# Side-chain edits in an antibody Fv against a DUF6894 protein

The starting design is an antibody Fv directed at a DUF6894 domain-containing protein from Alphaproteobacteria. All structures and binding outcomes described here are computed rather than measured.

Target sequence: MPLFYFDFTQNDVVNDDTTGQELADLATAKREAVKALAEIAAEEIPRDGKLFLSVTVCDHRRDICFTAKLTFEPS

Starting design: VH: QVQLVQSGAEVKKPGSSVKVSCKASGGTFIRYIYSWVRQAPGQGLEYLGWISALFGPSKYNEKFKGRVTITADKSTSTAYMELSSLRSEDTAVYYCARERYFPVGGKDDNYWGQGTMVTVSS VL: DVVMTQSPLSLPVTLGQPASISCRSSQSLLDLKGDNLLYWFQQRPGQSPRRLIYKASNRASGVPDRFSGSGSGTDFTLKISRVEAEDVGVYYCMQQLEGRFTFGQGTKLEIK

This is the structural model for those sequences.
Amino acid sequence: MPLFYFDFTQNDVVNDDTTGQELADLATAKREAVKALAEIAAEEIPRDGKLFLSVTVCDHRRDICFTAKLTFEPS
Amino acid sequence: QVQLVQSGAEVKKPGSSVKVSCKASGGTFIRYIYSWVRQAPGQGLEYLGWISALFGPSKYNEKFKGRVTITADKSTSTAYMELSSLRSEDTAVYYCARERYFPVGGKDDNYWGQGTMVTVSS
Amino acid sequence: DVVMTQSPLSLPVTLGQPASISCRSSQSLLDLKGDNLLYWFQQRPGQSPRRLIYKASNRASGVPDRFSGSGSGTDFTLKISRVEAEDVGVYYCMQQLEGRFTFGQGTKLEIK
Repeated sequence: MPLFYFDFTQNDVVNDDTTGQELADLATAKREAVKALAEIAAEEIPRDGKLFLSVTVCDHRRDICFTAKLTFEPS
Repeated sequence: QVQLVQSGAEVKKPGSSVKVSCKASGGTFIRYIYSWVRQAPGQGLEYLGWISALFGPSKYNEKFKGRVTITADKSTSTAYMELSSLRSEDTAVYYCARERYFPVGGKDDNYWGQGTMVTVSS
Repeated sequence: DVVMTQSPLSLPVTLGQPASISCRSSQSLLDLKGDNLLYWFQQRPGQSPRRLIYKASNRASGVPDRFSGSGSGTDFTLKISRVEAEDVGVYYCMQQLEGRFTFGQGTKLEIK
């Protein structure tokens, strides 16, 4: 199964995935990235302030295949 | 405070299976990966595999392919490792370990359970 | 598979003196982003392992600054600048290339 990396940003903190996940295909990796983003957002939405989340899917060569972002901005 | 509490010691016969649990407290279960590592008496550390609470199991050590199954239960914050077709060579202390997959901040977050002794004898 | 080789396997050290442990991999642990995917663990007698060093040279939280890691590619070193009685135990290197984890054989550190 192909190897994908899920690099993650929360606000100004960047985390490069050093572990990786073997998933069936890119379509699966995209769905899992969106799911992870949603589940993390549900946990992290602040009481008073902004939230920025980003998950970037990379292939085994570290080439970017897909990025999903979520921004919470109360007004 | 983070704690990983593993199930108690087990004595098994060859050919049977064992399922070890690892209950996590502290932190959010879905942000971690859970690894399983064993140590035979007087021997070094040997990696079995790991699970992401979000993505499921990724890689098993090929030495154990077909005999090891790693699962996670979000509702109880518990990771499990099942080893089937037990042999005397599987006698070891089995550890679970946790680290963040999607960390918050720069904090290093690698924690280990207390270990579970599994003895396989006839 | 990546083979991890540690030396020495047994390391008697006089209290207060430096110690050095070598770890060599059968292939480069440098990833495409420039990180060395090499980790050091300590296991004190009767205890679970704990991580000392991540990505070759970064000390984990709560690890004393007398521990340092260095190296790149295939050759890595863990150093203890001044060995203390609490440092007795077995030290393991581990590689994390492509989500496949393997440990070295371990180095037993003893006070002589």

Residues are numbered sequentially along each chain, not by an antibody scheme. The heavy chain lays Phe55 and Phe102 against the target's strand and helix residues, including Phe6, Phe8, Ala36 and Ile40. The light chain meets target Arg62, and both chains touch the target loop running from Asp16 to Glu22.

Each variant is made from and compared with the working design, the best so far. Only edits that improve on it are carried forward.

## 1. Light-chain Y39L

The prediction for Y39L is affinity-neutral. In CDR-L1, Tyr39 only grazes target Thr18, and leucine makes no lasting contact. A hydrogen bond from light-chain Gln96 to target Thr19 also disappears, at no apparent cost.

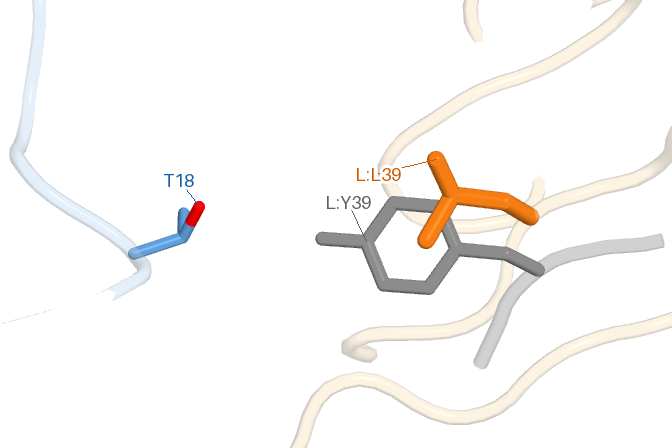
Light-chain Y39L near target Thr18, with the old side chain gray, the new one orange and the target blue. The close-ups each come from a single predicted structure, whose polar contacts are dashed; the discussion ignores those that don't recur across predictions.

## 2. Heavy-chain V104S

V104S modifies CDR-H3, and predicted affinity holds steady. Valine rests against Gln10 on a target strand, whereas serine hardly reaches it. That packing seems to contribute little.

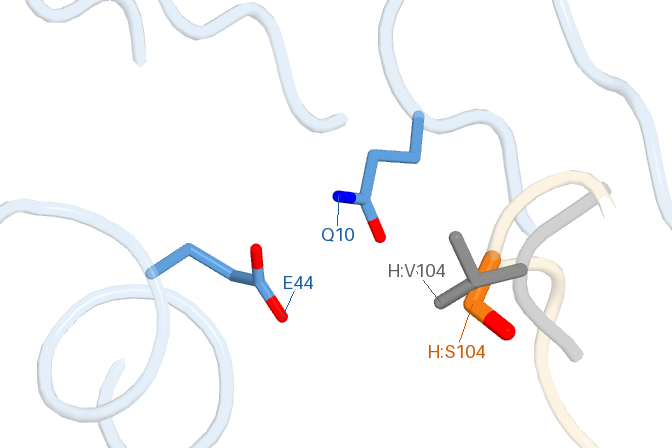
Heavy-chain V104S with target Gln10 and Glu44.

## 3. Heavy-chain I33H and Y101F

With I33H and Y101F introduced, modelled affinity stays level. In CDR-H1, His33 brushes target Thr19, where isoleucine had no stable contact. In CDR-H3, Phe101 lacks tyrosine's hydrogen bond to target Asp17 and its loop packing, but makes a backbone hydrogen bond to target Asn15. Gains may offset losses.

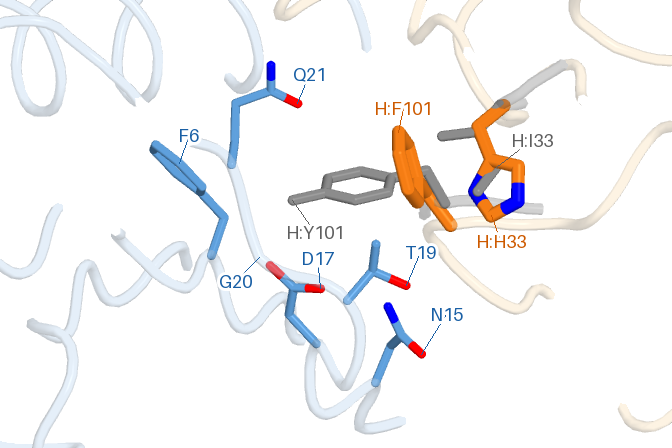
Heavy-chain I33H and Y101F with target Asn15, Asp17, Thr19 and Gln21.

## 4. Light-chain F101S

F101S is predicted to be affinity-neutral. Neither phenylalanine nor serine at this CDR-L3 position holds a steady target contact here, which probably explains why the ring can go.

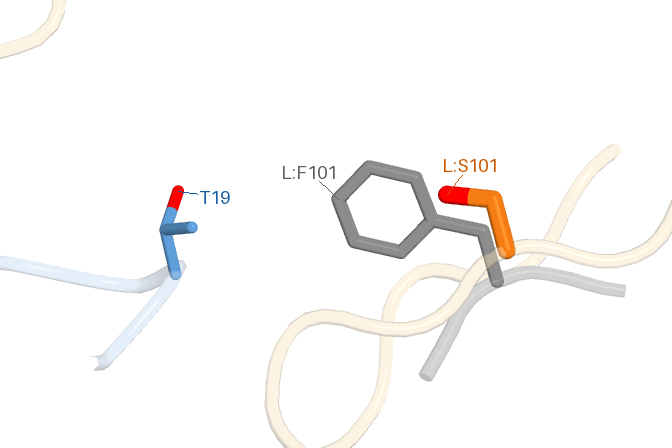
Light-chain F101S with target Thr19.

## 5. Light-chain D35Y

D35Y alters CDR-L1, and predicted affinity rises. Aspartate places a negative charge near target Asp16. Tyrosine instead hydrogen-bonds to Asp16 and packs against both it and target Thr18, which light-chain Lys55 now also touches. The gain plausibly comes from replacing repulsion with a neutral hydrogen-bond donor that covers the loop. D35Y joins the working design.

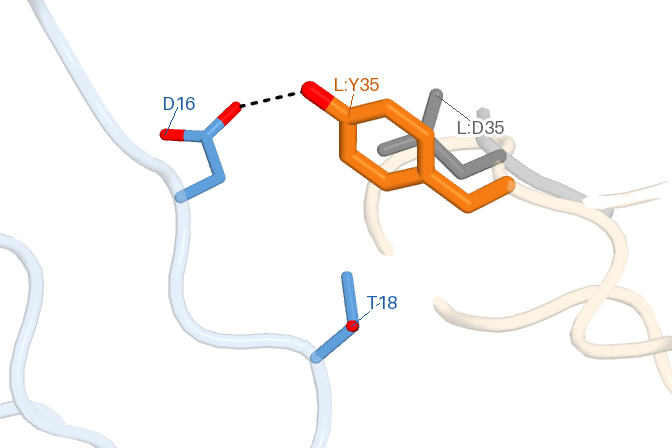
Light-chain D35Y with target Asp16 and Thr18.

## 6. Heavy-chain Y101S and light-chain Y35R

With Y101S and Y35R introduced, computed affinity falls. Heavy-chain Ser101 makes a backbone hydrogen bond to target Asn15 but gives up tyrosine's hold on target Asp17 and Thr19. Light-chain Arg35 still touches target Thr18, but loses the bond to Asp16 and brings positive charge near target Arg62. Either edit could be responsible, and both tyrosines stay.

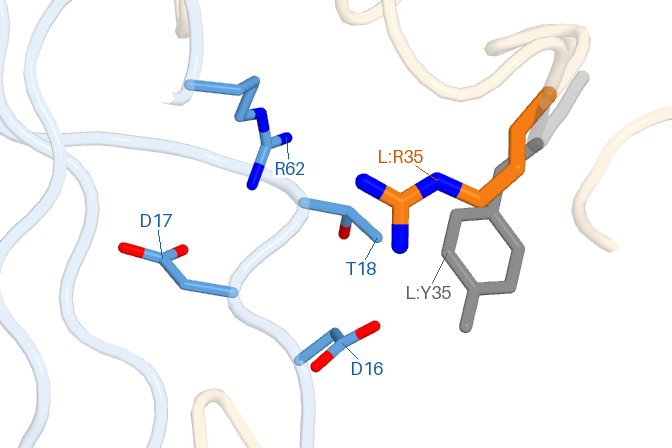
Light-chain Y35R with target Asp16, Thr18 and Arg62.

## 7. Heavy-chain P57T

The computed effect of P57T is affinity-neutral. In CDR-H2, proline has no steady contact, while threonine hydrogen-bonds to target Gln21. Other hydrogen bonds form along the same loop, but lost packing on target Glu22 and Gln10 may cancel the benefit.

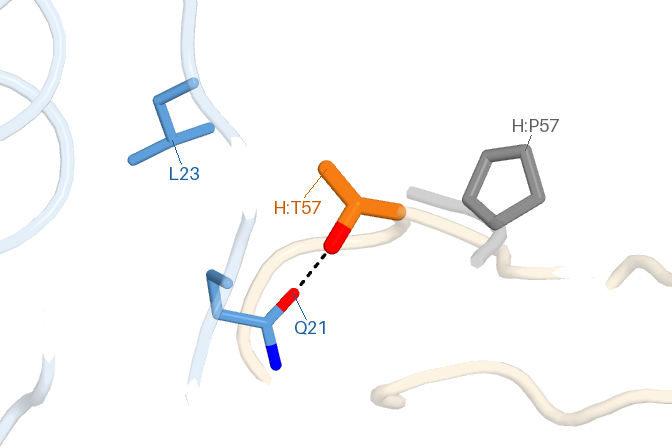
Heavy-chain P57T with target Gln21 and Leu23.

## 8. Heavy-chain F102A

F102A changes CDR-H3, and modelled affinity holds steady. Phenylalanine spans target Phe8, Ala36 and Ile40; alanine retains Phe8 and adds a backbone hydrogen bond to target Asn15. Heavy-chain Phe55 takes over the Ala36 contact, perhaps compensating in this setting.

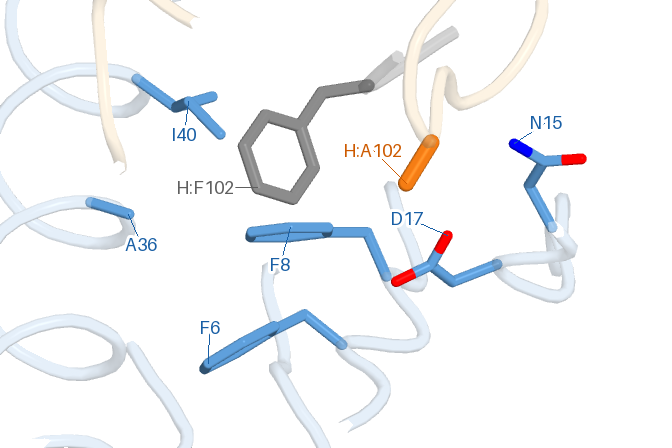
Heavy-chain F102A with target Phe8, Asn15, Ala36 and Ile40.

## 9. Heavy-chain F55W

With F55W in CDR-H2, predicted affinity drops. Tryptophan touches target Phe6, Gln21 and Glu32 just as phenylalanine does, and adds a backbone hydrogen bond to Gln21. The contacts do not explain the decline. Phenylalanine stays.

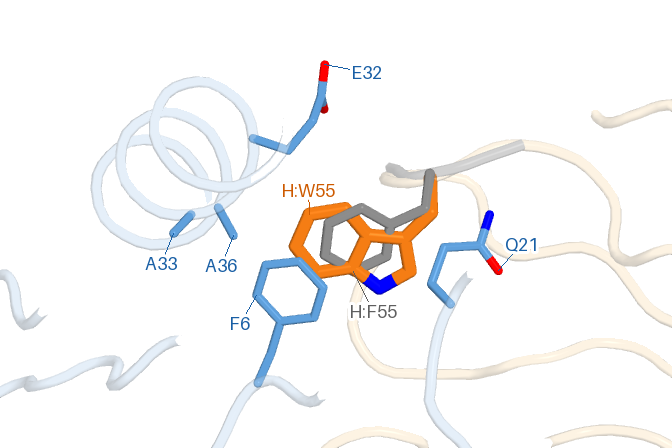
Heavy-chain F55W with target Phe6, Gln21 and Glu32.

## 10. Heavy-chain K59L

K59L is modelled as affinity-neutral. Leucine preserves this CDR-H2 position's packing against target Glu22 but cannot form lysine's salt bridge. The charge pair may be worth little, as is common where water competes for both partners.

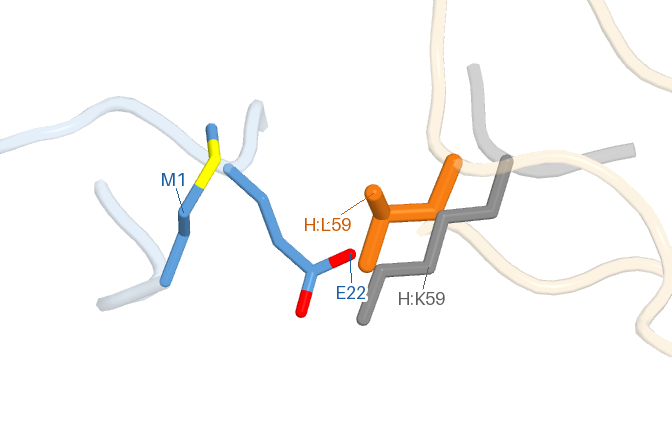
Heavy-chain K59L with target Met1 and Glu22.

## 11. Heavy-chain F102R

F102R modifies CDR-H3, and expected affinity falls. Arginine merely skims target Phe8 and Asn15, abandoning the ring's packing on Ala36 and Ile40. Neighbouring heavy-chain Tyr101 and Pro103 lose target Asp17 and Asn15, respectively. A charged side chain appears to suit this nonpolar patch poorly and to unsettle the binding loop.

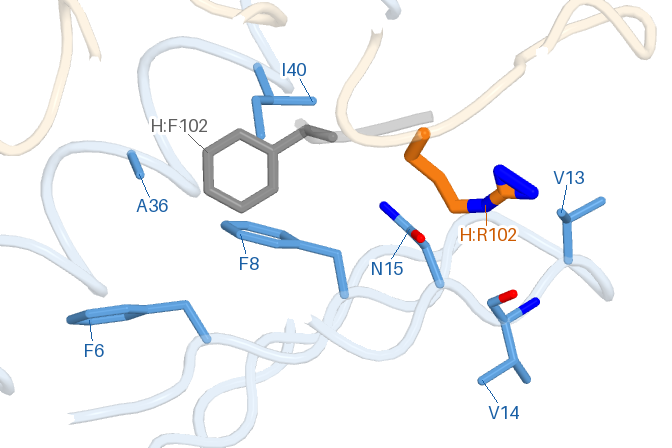
Heavy-chain F102R with target Phe8, Asn15, Ala36 and Ile40.

## 12. Heavy-chain R31A

With R31A introduced, computed affinity is about the same. In CDR-H1, arginine hydrogen-bonds to target Gln10, lies against Ile40 and pairs with Glu44. Alanine does none of this, although heavy-chain Val104 now touches Glu44. Even a well-connected residue can apparently be dispensable.

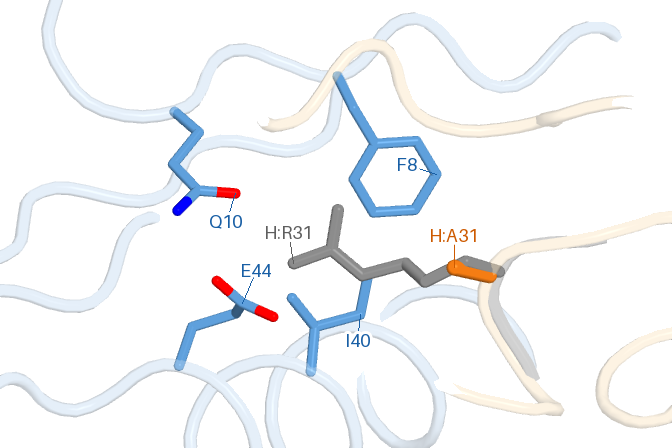
Heavy-chain R31A with target Gln10, Ile40 and Glu44.

## 13. Heavy-chain T28S and R100E

Together, T28S and R100E are predicted to be affinity-enhancing. In CDR-H1, serine keeps threonine's hydrogen bond to target Glu43 but not its packing. Position 100 in CDR-H3 has no steady target contact as either arginine or glutamate. Heavy-chain Ile30 and Leu54 gain packing on target Glu43 and Glu39, respectively, suggesting a closer fit along the helix. Neither edit can be credited alone, and both enter the working design.

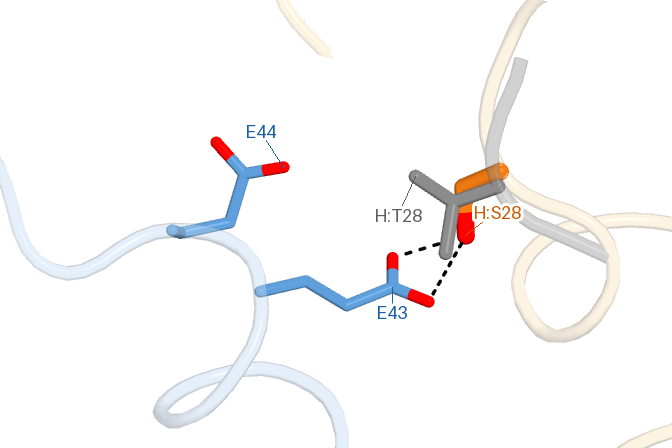
Heavy-chain T28S with target Glu43 and Glu44.

## 14. Heavy-chain L54Y

L54Y alters CDR-H2, and predicted affinity falls sharply. Tyrosine retains leucine's contacts with target Ala36 and Glu39 and hydrogen-bonds to the Ala36 backbone. However, heavy-chain Ile30 loses target Ile40 and Glu43, while heavy-chain Arg31 trades its bond to target Gln10 for a salt bridge with Glu43. The bulkier side chain may disturb how CDR-H1 sits on the helix. Leucine stays.

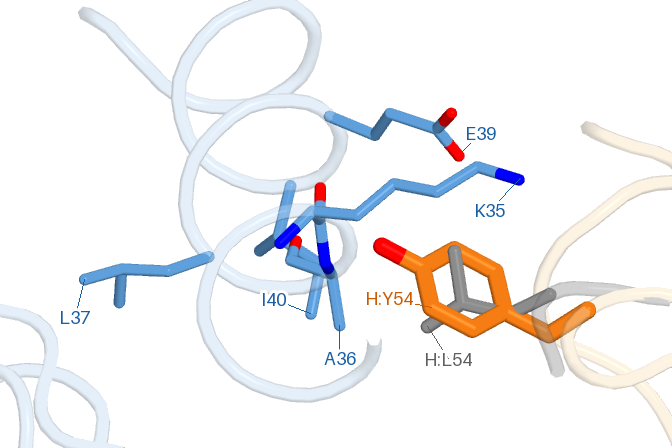
Heavy-chain L54Y with target Ala36, Glu39 and Ile40.

## 15. Heavy-chain R31H

With R31H in place, modelled affinity holds steady. Histidine gives up arginine's bonds to target Gln10 and Glu44 and only brushes the helix. Like alanine, it suggests that those bonds are optional.

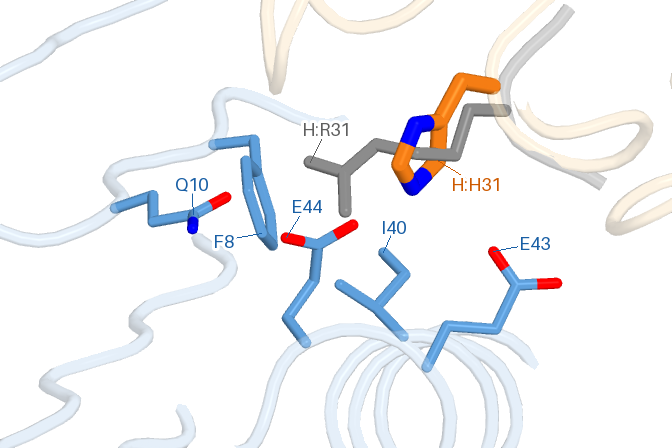
Heavy-chain R31H with target Gln10, Ile40, Glu43 and Glu44.

## 16. Heavy-chain G105P

The prediction for G105P is affinity-enhancing. Glycine makes no lasting contact, whereas proline rests on target strand residues Gln10 and Val13, and heavy-chain Pro103 gains target Phe8. Proline adds nonpolar surface and restricts the backbone, so it may also hold CDR-H3 in a shape that fits. The edit is carried forward.

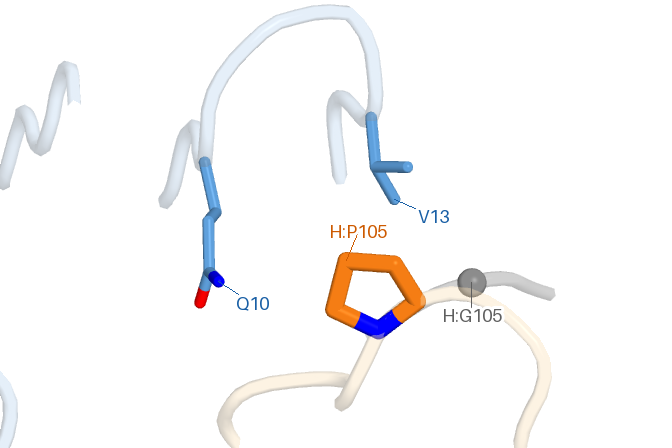
Heavy-chain G105P with target Gln10 and Val13.

## 17. Heavy-chain F102A

F102A now modifies the updated working design, and computed affinity falls. Phenylalanine here covers target Phe6, Phe8, Ala36 and Ile40, while alanine only grazes Phe8 and Asn15. Heavy-chain Phe55 picks up Phe8, but heavy-chain Tyr101 loses target Asp17 and heavy-chain Pro105 loses target Gln10. The contrast with variant 8 suggests that the intervening edits make the loop more dependent on the ring, which is retained.

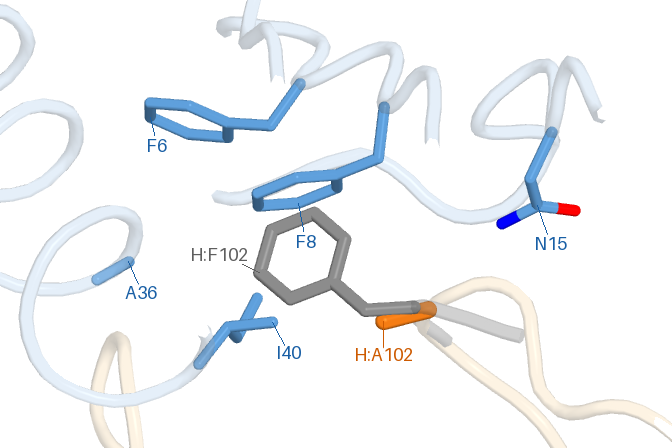
Heavy-chain F102A with target Phe6, Phe8, Ala36 and Ile40.

## 18. Heavy-chain P57T

With P57T introduced into this later design, predicted affinity again stays level. Threonine turns proline's glancing contact with target Gln21 into a hydrogen bond. Packing lost elsewhere on target Phe6, Glu22 and Ile40 may offset it, and proline stays.

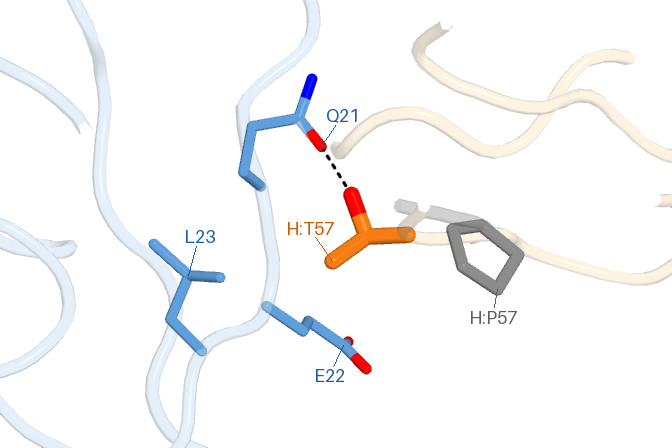
Heavy-chain P57T with target Gln21, Glu22 and Leu23.

## The final design and what the target favors

The best design combines light-chain D35Y with heavy-chain T28S, R100E and G105P. It is predicted to bind far better than the start, and its interface is modelled with confidence.

Final design: VH: QVQLVQSGAEVKKPGSSVKVSCKASGGSFIRYIYSWVRQAPGQGLEYLGWISALFGPSKYNEKFKGRVTITADKSTSTAYMELSSLRSEDTAVYYCAREEYFPVPGKDDNYWGQGTMVTVSS VL: DVVMTQSPLSLPVTLGQPASISCRSSQSLLDLKGYNLLYWFQQRPGQSPRRLIYKASNRASGVPDRFSGSGSGTDFTLKISRVEAEDVGVYYCMQQLEGRFTFGQGTKLEIK

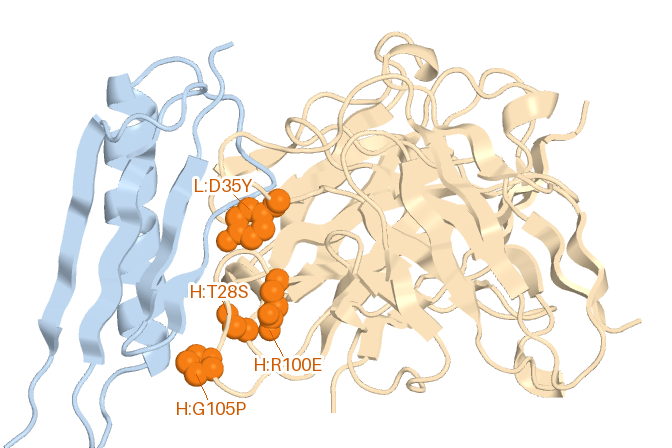
The final complex, with the target pale blue, the binder pale orange and side chains that differ from the start as orange spheres.

Over the target's strands and helix, the predictions favor nonpolar side chains of the right size: heavy-chain Leu54, Phe55, Phe102 and Pro105. They disfavor tyrosine at 54, tryptophan at 55 and arginine at 102, along with alanine at 102 once the other final edits are present. Heavy-chain Ser28 and Glu100 are favored as a pair.

At the target's acidic loop, the predictions favor a neutral aromatic hydrogen-bond donor, light-chain Tyr35, over a negative charge beside target Asp16. Heavy-chain Tyr101 makes similar contacts with target Asp17, though its separate value is unresolved. Heavy-chain positions 31, 57, 59 and 104 and light-chain positions 39 and 101 tolerate the replacements tried. Overall, the predictions favor close packing and relief of repulsion at Asp16 over extra hydrogen bonds that cost neighbouring contacts.